Designing a minibinder for a TetR/AcrR family regulator

How does a small helical protein hold on to a surface where arginines sit among hydrophobic side chains? Arginine offers a positive charge, hydrogen bond donors and a long stem to pack against, but any polar group that meets it must give up some of its water. That is the problem posed by this site on a TetR/AcrR family transcriptional regulator from Actinomycetes. Every structure and binding change below is a computational prediction, not an observation.

The target sequence, possibly one domain of the protein: MAAIRNARERARSALVEEIKAEAFRQLSAHGSAGLTIRAIARELGMVPSALYRYFPSREQLLTAMIIDSYTALADHLDAAAATQETHRNRWLAVCRGVREWAFDRPHQYALLYGTTVPGYQAPQDTIAPAARIPALLLGIACDAWRAGQLTQPAEEPWSDEVAANAATLARATGLLDVPPSLLMRAVSAYTQLFGAVSMELFGHLDGAFDDDAVFFDHSITLLADLVGFRTS

The starting minibinder, of 81 residues: SHDRRRLRELIRRLKEADAADDDRAVDDIYYQAFVLLVSGIEKQLPPEVAQFLALDLIEAQFQGTEEQAAAADRIVDQYLN

Structure prediction before any mutation:
Amino acid sequence: MAAIRNARERARSALVEEIKAEAFRQLSAHGSAGLTIRAIARELGMVPSALYRYFPSREQLLTAMIIDSYTALADHLDAAAATQETHRNRWLAVCRGVREWAFDRPHQYALLYGTTVPGYQAPQDTIAPAARIPALLLGIACDAWRAGQLTQPAEEPWSDEVAANAATLARATGLLDVPPSLLMRAVSAYTQLFGAVSMELFGHLDGAFDDDAVFFDHSITLLADLVGFRTS
Amino acid sequence: SHDRRRLRELIRRLKEADAADDDRAVDDIYYQAFVLLVSGIEKQLPPEVAQFLALDLIEAQFQGTEEQAAAADRIVDQYLN
Repeated sequence: MAAIRNARERARSALVEEIKAEAFRQLSAHGSAGLTIRAIARELGMVPSALYRYFPSREQLLTAMIIDSYTALADHLDAAAATQETHRNRWLAVCRGVREWAFDRPHQYALLYGTTVPGYQAPQDTIAPAARIPALLLGIACDAWRAGQLTQPAEEPWSDEVAANAATLARATGLLDVPPSLLMRAVSAYTQLFGAVSMELFGHLDGAFDDDAVFFDHSITLLADLVGFRTS
Repeated sequence: SHDRRRLRELIRRLKEADAADDDRAVDDIYYQAFVLLVSGIEKQLPPEVAQFLALDLIEAQFQGTEEQAAAADRIVDQYLN
């Protein structure tokens, strides 16, 4: 009885993965605009009702794909960080990893960080997987601070409103053992990193540089310096 | 009634979208019919059974034989009113 139920569960999981694999292949070939359950069913030789048992709507399929894409990006960045020994080099490896993943998987990157998908609103289920990415970058910065290997920026006279934002960020992240100014610099660097990758991938930097990768590599060293990572 | 009339209209539109090879419209209309049927069937049956029955009824009405579609219509009459 248990062996039969486990076999059915494995068969169901394998089918879900086959459906998602075909969905990602169509995403890569045609972008999100061409992604439909009917087209996936046709390609897999399935009646539509068979797919609707697993993904009752296109929106639920998109949600599953978004969660998988965030998870894949976060896993890729964790692996990149793990190849480096210094906190600065871990930060830079993550930054390069974002660009590498984006250019290898431009339709998946656009699904996460590009224009909205018509008729789709990302549900709460996507928040935790999405949060892994900035949490990795903040974590590297906080680790460097705890190790005494992060230069703290000079204290600046913040407005009360900026200080309140920094306090809110510290509470939202639970990172209460580090200066809020570190968190603000790390988040600023995170937004600039993704801004740079997005602007390049979506063609907004076309013609600006002889070599966009050289611009990117320089930009992420400026971001590492902004956060305060020591060069040695 | 209102729900049965709406389901018949959704099935007609589903067939039209399919004939036009409009994959996005097929997805959208199929889901609308699914939600409508599940809401009616769940008044009498457990949610898991309601979902399976709703999908079978739509498939019979959408791409079934005339006999299958007629049988599905009679079953729908038991749940949408």

At the outset, the binder's second helix lies along target T36, I37, R38, Y52 and P56, while its third helix faces target R53. Each round edits the working design, meaning the best so far, and is judged against it. Edits always name binder residues.

Round 1. Problem: Does F34G push the binder's affinity up or down? Solution: Neither direction, the prediction suggests. F34, in the second helix, rests against target P56, and glycine gives up that contact. Binder D18 also loses its backbone hydrogen bond to target R38, and binder D21 and D23 their salt bridges to it. The contacts do not explain why these losses cost so little. The starting sequence remains the working design.

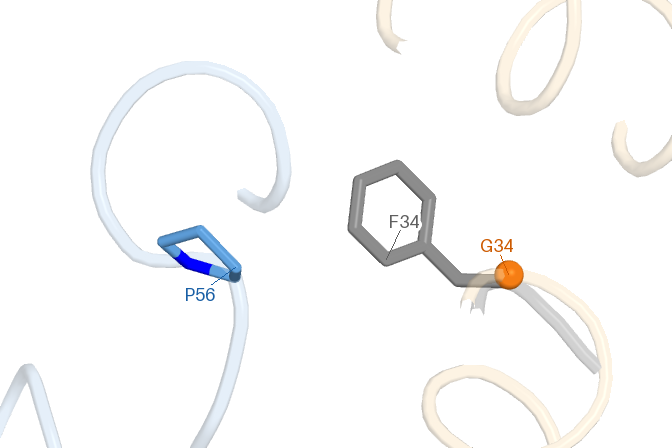
F34G beside target P56, with the old side chain in gray, the new in orange and target residues in blue. Only one of the repeated predictions is pictured each time, with dashes for its possible hydrogen bonds; the text goes by what most predictions agree on, which may be fewer bonds.

Round 2. Problem: Is the R24D variant worth synthesizing if the goal is tighter binding? Solution: No, it is predicted to bind far worse. R24, in the second helix, packs against target R58 despite their like charges, so an acid might seem a better partner. Yet the variant cannot be placed reliably on the target. Perhaps arginine's reach and packing outweigh the repulsion. R24 stays.

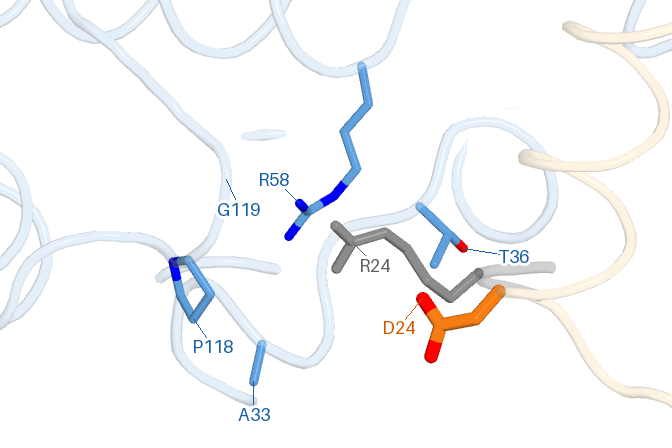
R24D with target A33, T36 and R58.

Round 3. Problem: Is D21H likely to gain or lose affinity for the target? Solution: Likely neither; predicted affinity holds. D21, in the loop before the second helix, forms a salt bridge with target R38, whereas histidine finds no lasting partner. Binder D18's backbone hydrogen bond and D23's salt bridge to R38 also go, while binder E59 gains a hydrogen bond to the backbone of target S49. The D21 bridge appears dispensable, but the edit offers no advantage and is dropped.

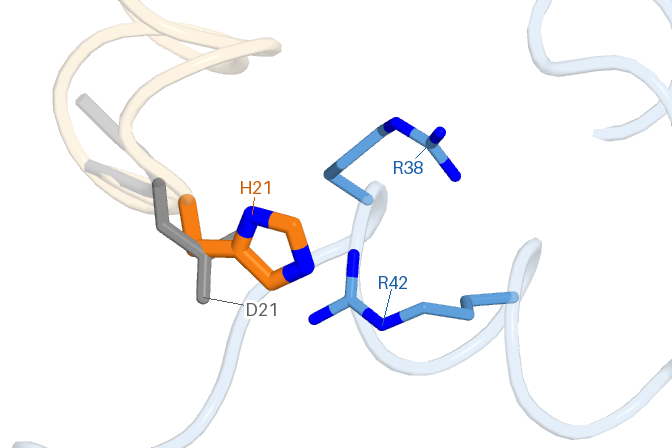
D21H near target R38 and R42.

Round 4. Problem: Which way do F34Y and Q63E together move affinity? Solution: Up, by prediction. Tyrosine keeps an aromatic ring against target P56. In the third helix, Q63 has no settled contact, but E63 hydrogen bonds to target S49, plausibly because a carboxylate is a stronger acceptor than an amide. Binder E59 also gains a salt bridge to target R53, as binder F52 loses its packing there. We cannot divide the credit between the edits, and both enter the working design.

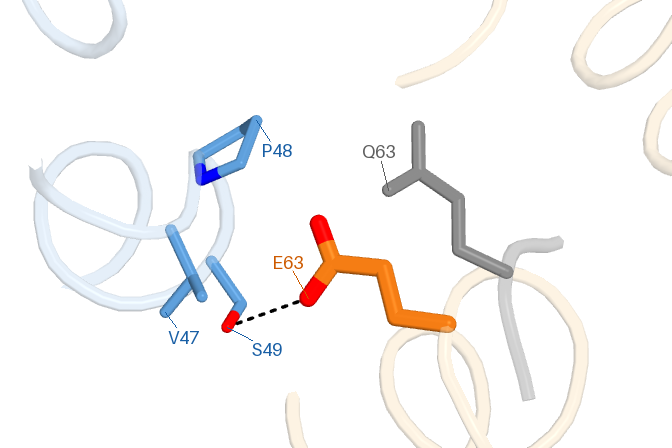
Q63E with target V47, P48 and S49.

Round 5. Problem: Would D23Y be worth making for a tighter binder? Solution: No, its computed binding is far worse. D23, early in the second helix, nestles against target T36, R38 and A39 and forms salt bridges with R38 and R42. With tyrosine, no trustworthy bound arrangement emerges. A bulky neutral ring probably suits neither the space nor the charge here, and D23 stays.

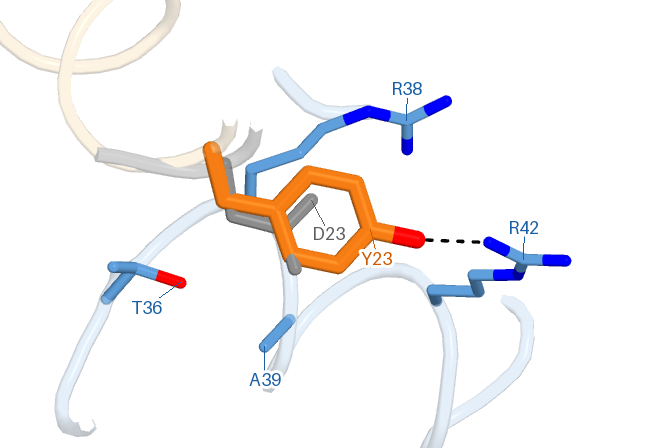
D23Y among target T36, R38, A39 and R42.

Round 6. Problem: Should we expect D56V to gain or lose affinity? Solution: It is expected to lose affinity. D56, in the third helix, makes a salt bridge with target R53, and valine makes no sustained contact. The missing charge is a likely cause, although valine is also a poor helix former. We keep the aspartate.

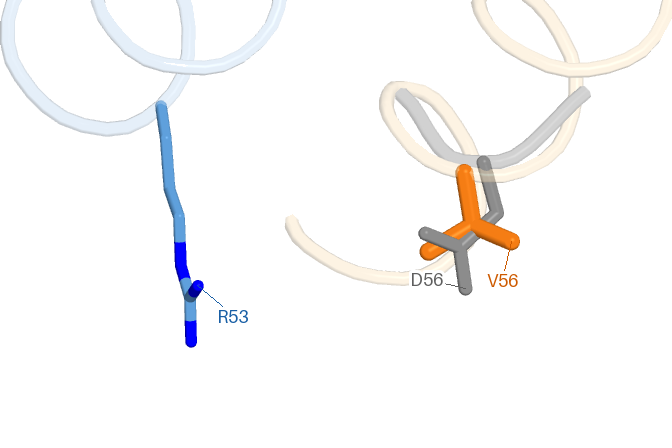
D56V opposite target R53.

Round 7. Problem: Do D22R and D23E together send affinity up or down? Solution: Down, and far down, in the prediction. Loop residue D22 only grazes target R38, while D23 bridges to R38 and R42. The variant's position on the target becomes uncertain. Glutamate keeps the charge but may overreach, and the new arginine may repel the target's arginines. Either could be responsible, and neither is kept.

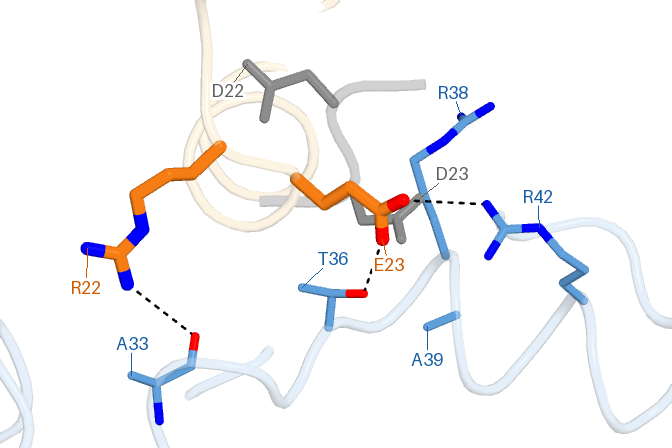
D22R and D23E with target T36, R38, A39 and R42.

Round 8. Problem: Does the variant with D21S and D27E merit synthesis if we want tighter binding? Solution: No, it is predicted to bind far worse. D21 pairs with target R38. D27, in the second helix, packs against target T36 and I37 and hydrogen bonds to Y52 and to the backbone of I37 and R38. The variant has no dependable placement. Since histidine is tolerated at position 21, suspicion falls on the longer side chain at 27, though this pair cannot prove it. Both are discarded.

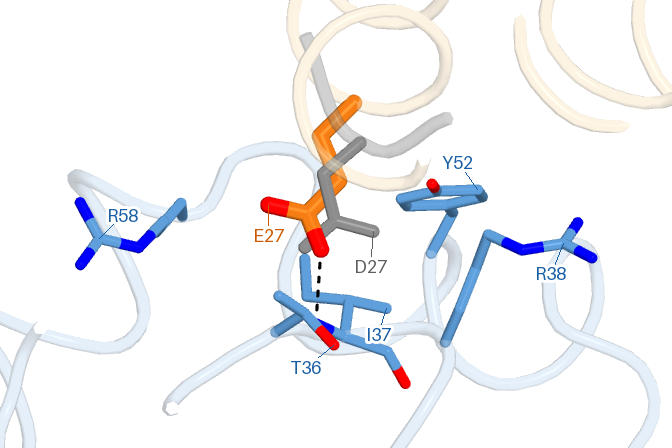
D27E with target T36, I37, R38 and Y52.

Round 9. Problem: Is affinity likely to be gained or lost with R24A and E59D? Solution: Lost, according to the model. In the working design, R24 lies against target R58 and hydrogen bonds to the backbone of A33; alanine merely brushes T36. E59, in the third helix, packs on target S49 and bridges to R53; aspartate hardly reaches S49. Binder D56 loses its bridge to R53 and binder E63 its hydrogen bond to S49, although binder F52 regains its packing on R53. Shortening either side chain could contribute, and neither edit is retained.

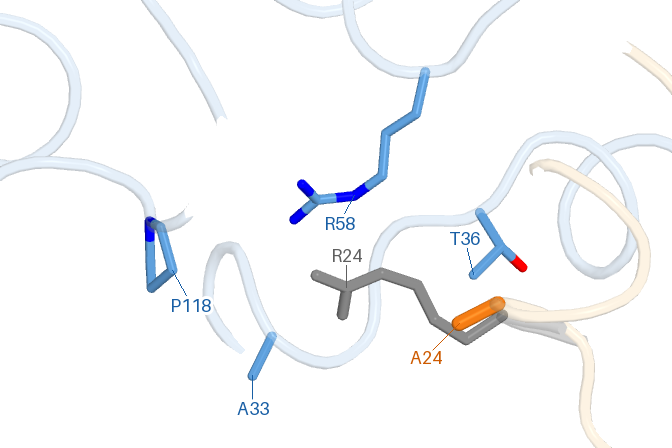
R24A with target A33, T36 and R58.

Round 10. Problem: Does D56A raise or lower affinity? Solution: It lowers predicted affinity. The salt bridge to target R53 goes with nothing in its place, and binder R24 loses its hydrogen bond to target A33. Alanine is at home in a helix, so the missing carboxylate best accounts for both this result and the valine one. D56 stays.

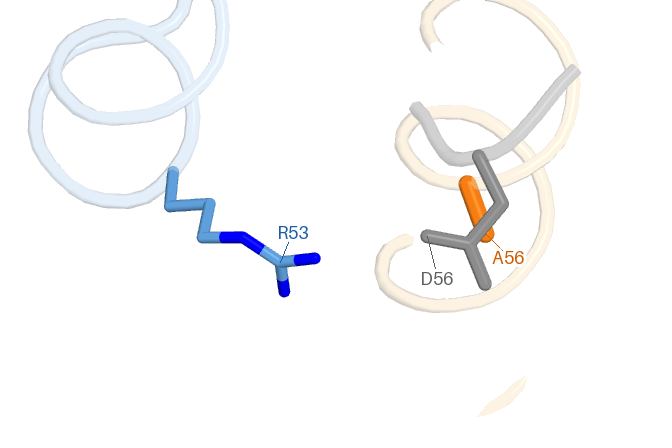
D56A opposite target R53.

Round 11. Problem: If tighter binding is the goal, should we make D27F? Solution: No, the model expects far worse binding and cannot settle on a convincing complex. Phenylalanine might seem a reasonable neighbor for target I37 and Y52, but it cannot replace aspartate's hydrogen bonds to Y52 and the backbone of I37 and R38. Covering backbone donors without a partner is generally costly. The edit is set aside.

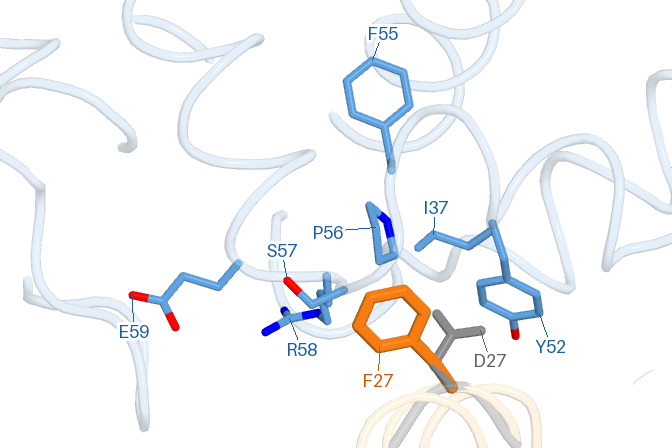
D27F laid onto the working design's pose, with target I37, Y52, F55, P56 and R58.

Round 12. Problem: Is D27G likely to gain or lose affinity? Solution: Likely to lose a great deal, by prediction. Again no reliable complex emerges. Glycine removes the side chain that meets target T36, I37, R38 and Y52, and may also loosen the helix. Crowding cannot be the cause this time. Taken with phenylalanine and glutamate, this suggests a need for a carboxylate at just aspartate's reach. D27 remains.

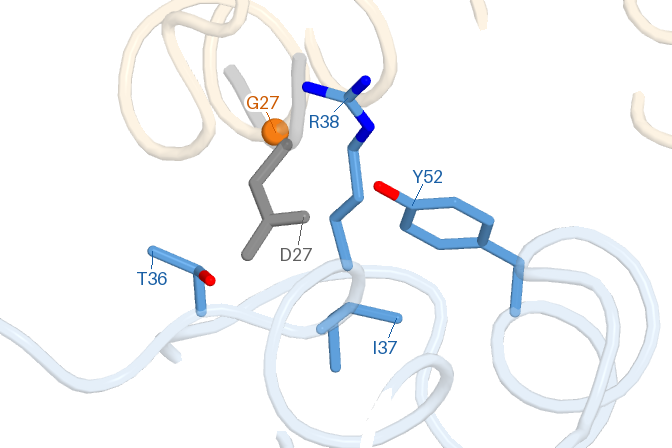
D27G with target T36, I37, R38 and Y52.

Round 13. Problem: Does F52E push affinity up or down? Solution: Up, the model predicts. In the working design, F52 in the third helix makes only glancing contact with target R53, whereas glutamate forms a salt bridge with it. Binder D27 gains packing against target Y52, while binder R24 loses its hydrogen bond to target A33. Exchanging an underused ring for a complementary charge plausibly explains the gain. F52E joins the working design.

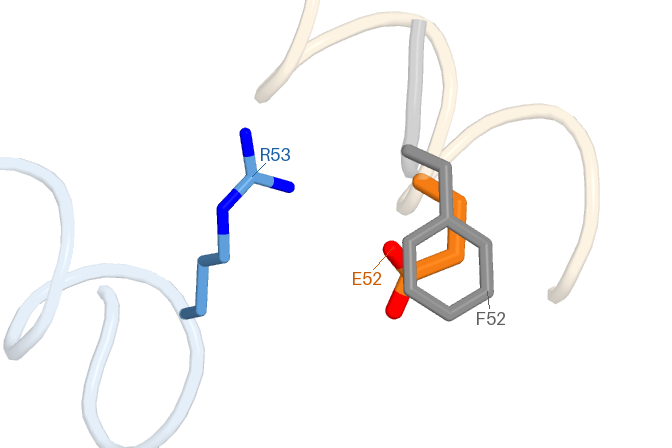
F52E beside target R53.

Round 14. Problem: Are D23S and R24S together worth synthesizing for tighter binding? Solution: No, predicted binding is far worse, and the way the variant would sit is unclear. Serine is too short and uncharged to reproduce D23's bridges to target R38 and R42, and it lacks the length R24 uses to lie against target T36 and R58. Both positions have proved sensitive alone, so we cannot single one out. The working design is unchanged.

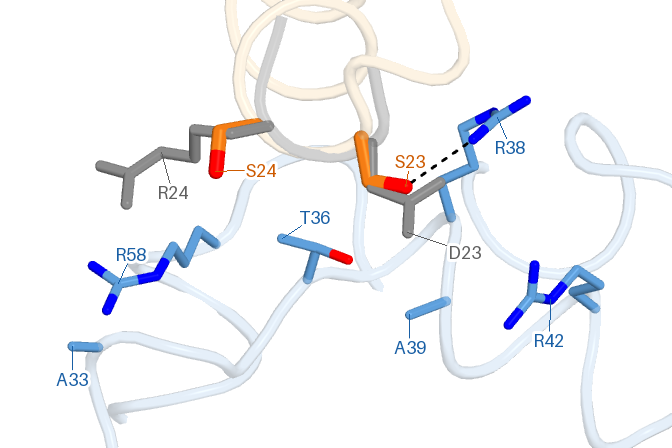
D23S and R24S with target T36, R38, R42 and R58.

Round 15. Problem: Would D23Q be likely to gain or lose affinity? Solution: It is predicted to lose heavily, with no credible bound position. Glutamine can hydrogen bond, but it cannot form aspartate's salt bridges with target R38 and R42, and it is longer. Every replacement tried here alters length, charge or both, which suggests that a compact acid is needed. D23 stays.

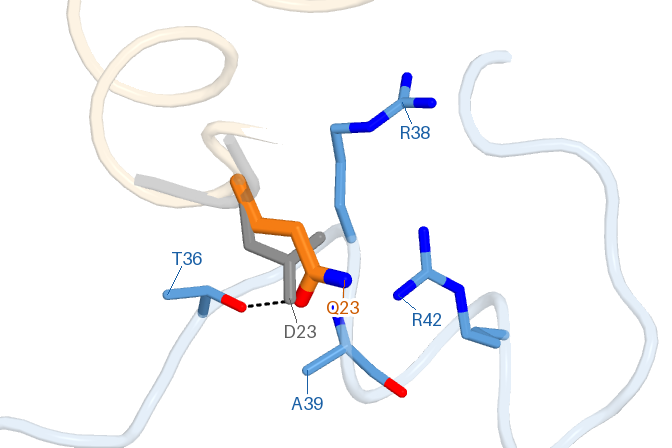
D23Q among target T36, R38, A39 and R42.

Round 16. Problem: Which way do D18I and R24Q together take affinity? Solution: Down, in the computation. D18, in the first helix, holds target R38 through a salt bridge and a backbone hydrogen bond, while isoleucine scarcely meets it. Glutamine gives up R24's packing on target T36 and R58 and only skims A33 and T36. Removing the like-charge pairing again brings no net benefit, though either edit could cause the decline. Neither is carried forward.

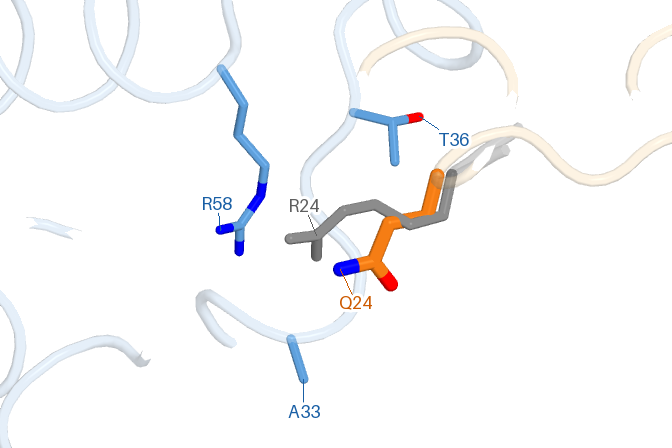
R24Q with target A33, T36 and R58.

Round 17. Problem: Is the L55Q variant worth synthesizing if the goal is tighter binding? Solution: Yes, it is predicted to bind better. L55, in the third helix, packs against target Y52 and R53, and glutamine keeps only the R53 contact. Elsewhere, binder D27 adds a backbone hydrogen bond to target Y52, and binder E63 gains packing on target V47 and a hydrogen bond to the backbone of S49. A polar side chain may suit this charged neighborhood and let the helices settle more closely. The edit is kept.

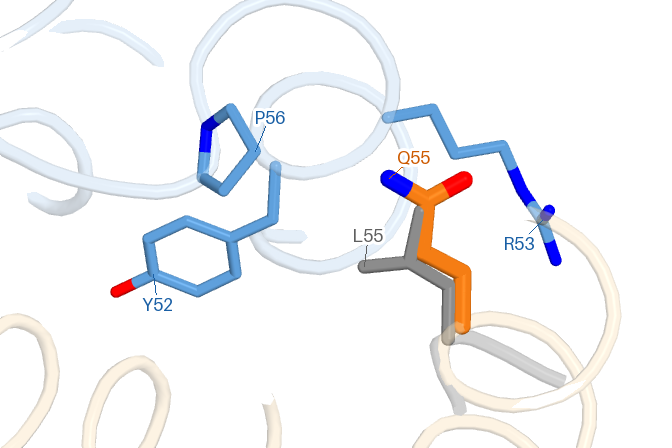
L55Q with target Y52, R53 and P56.

The best design overall carries F34Y, F52E, L55Q and Q63E. It is predicted to bind far better than the start, with a confidently modelled interface.

Its sequence: SHDRRRLRELIRRLKEADAADDDRAVDDIYYQAYVLLVSGIEKQLPPEVAQELAQDLIEAQFEGTEEQAAAADRIVDQYLN

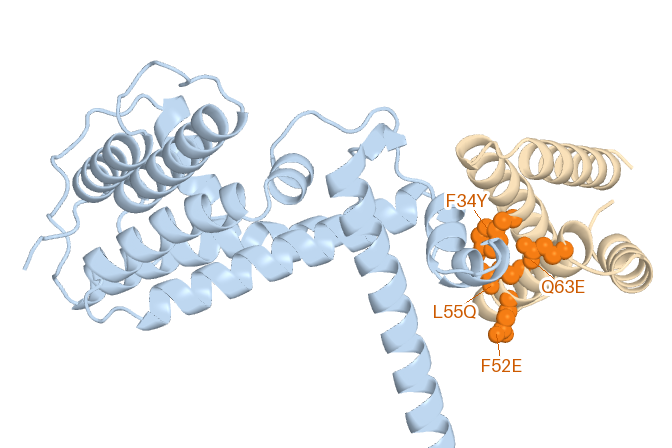
The whole final complex, with the target in pale blue, the binder in pale orange and side chains that differ from the start as orange spheres.

What, then, does this target want? Above all, the predictions favor aspartates at binder positions 23 and 27: the first between target R38 and R42, the second against target Y52 and the backbone of I37 and R38. They favor keeping R24, despite its proximity to target R58. Binder Y30, Y31 and Y34 supply aromatic packing on target Y52, P56 and S57, though the first two go untested and position 34 tolerates glycine. The salt bridge from binder D21 also appears optional.

On the third helix, the predictions favor an acidic, polar face: D56, E59 and Q55 toward target R53, and E63 toward target S49, with the evidence for E59 and E63 coming from paired edits. Glutamate is also favored at 52, although its bridge to R53 does not persist in the final model. What they discourage is resizing or neutralizing the aspartates at 23 and 27, shortening or reversing the charge of R24, and trading D56 for a small hydrophobic residue.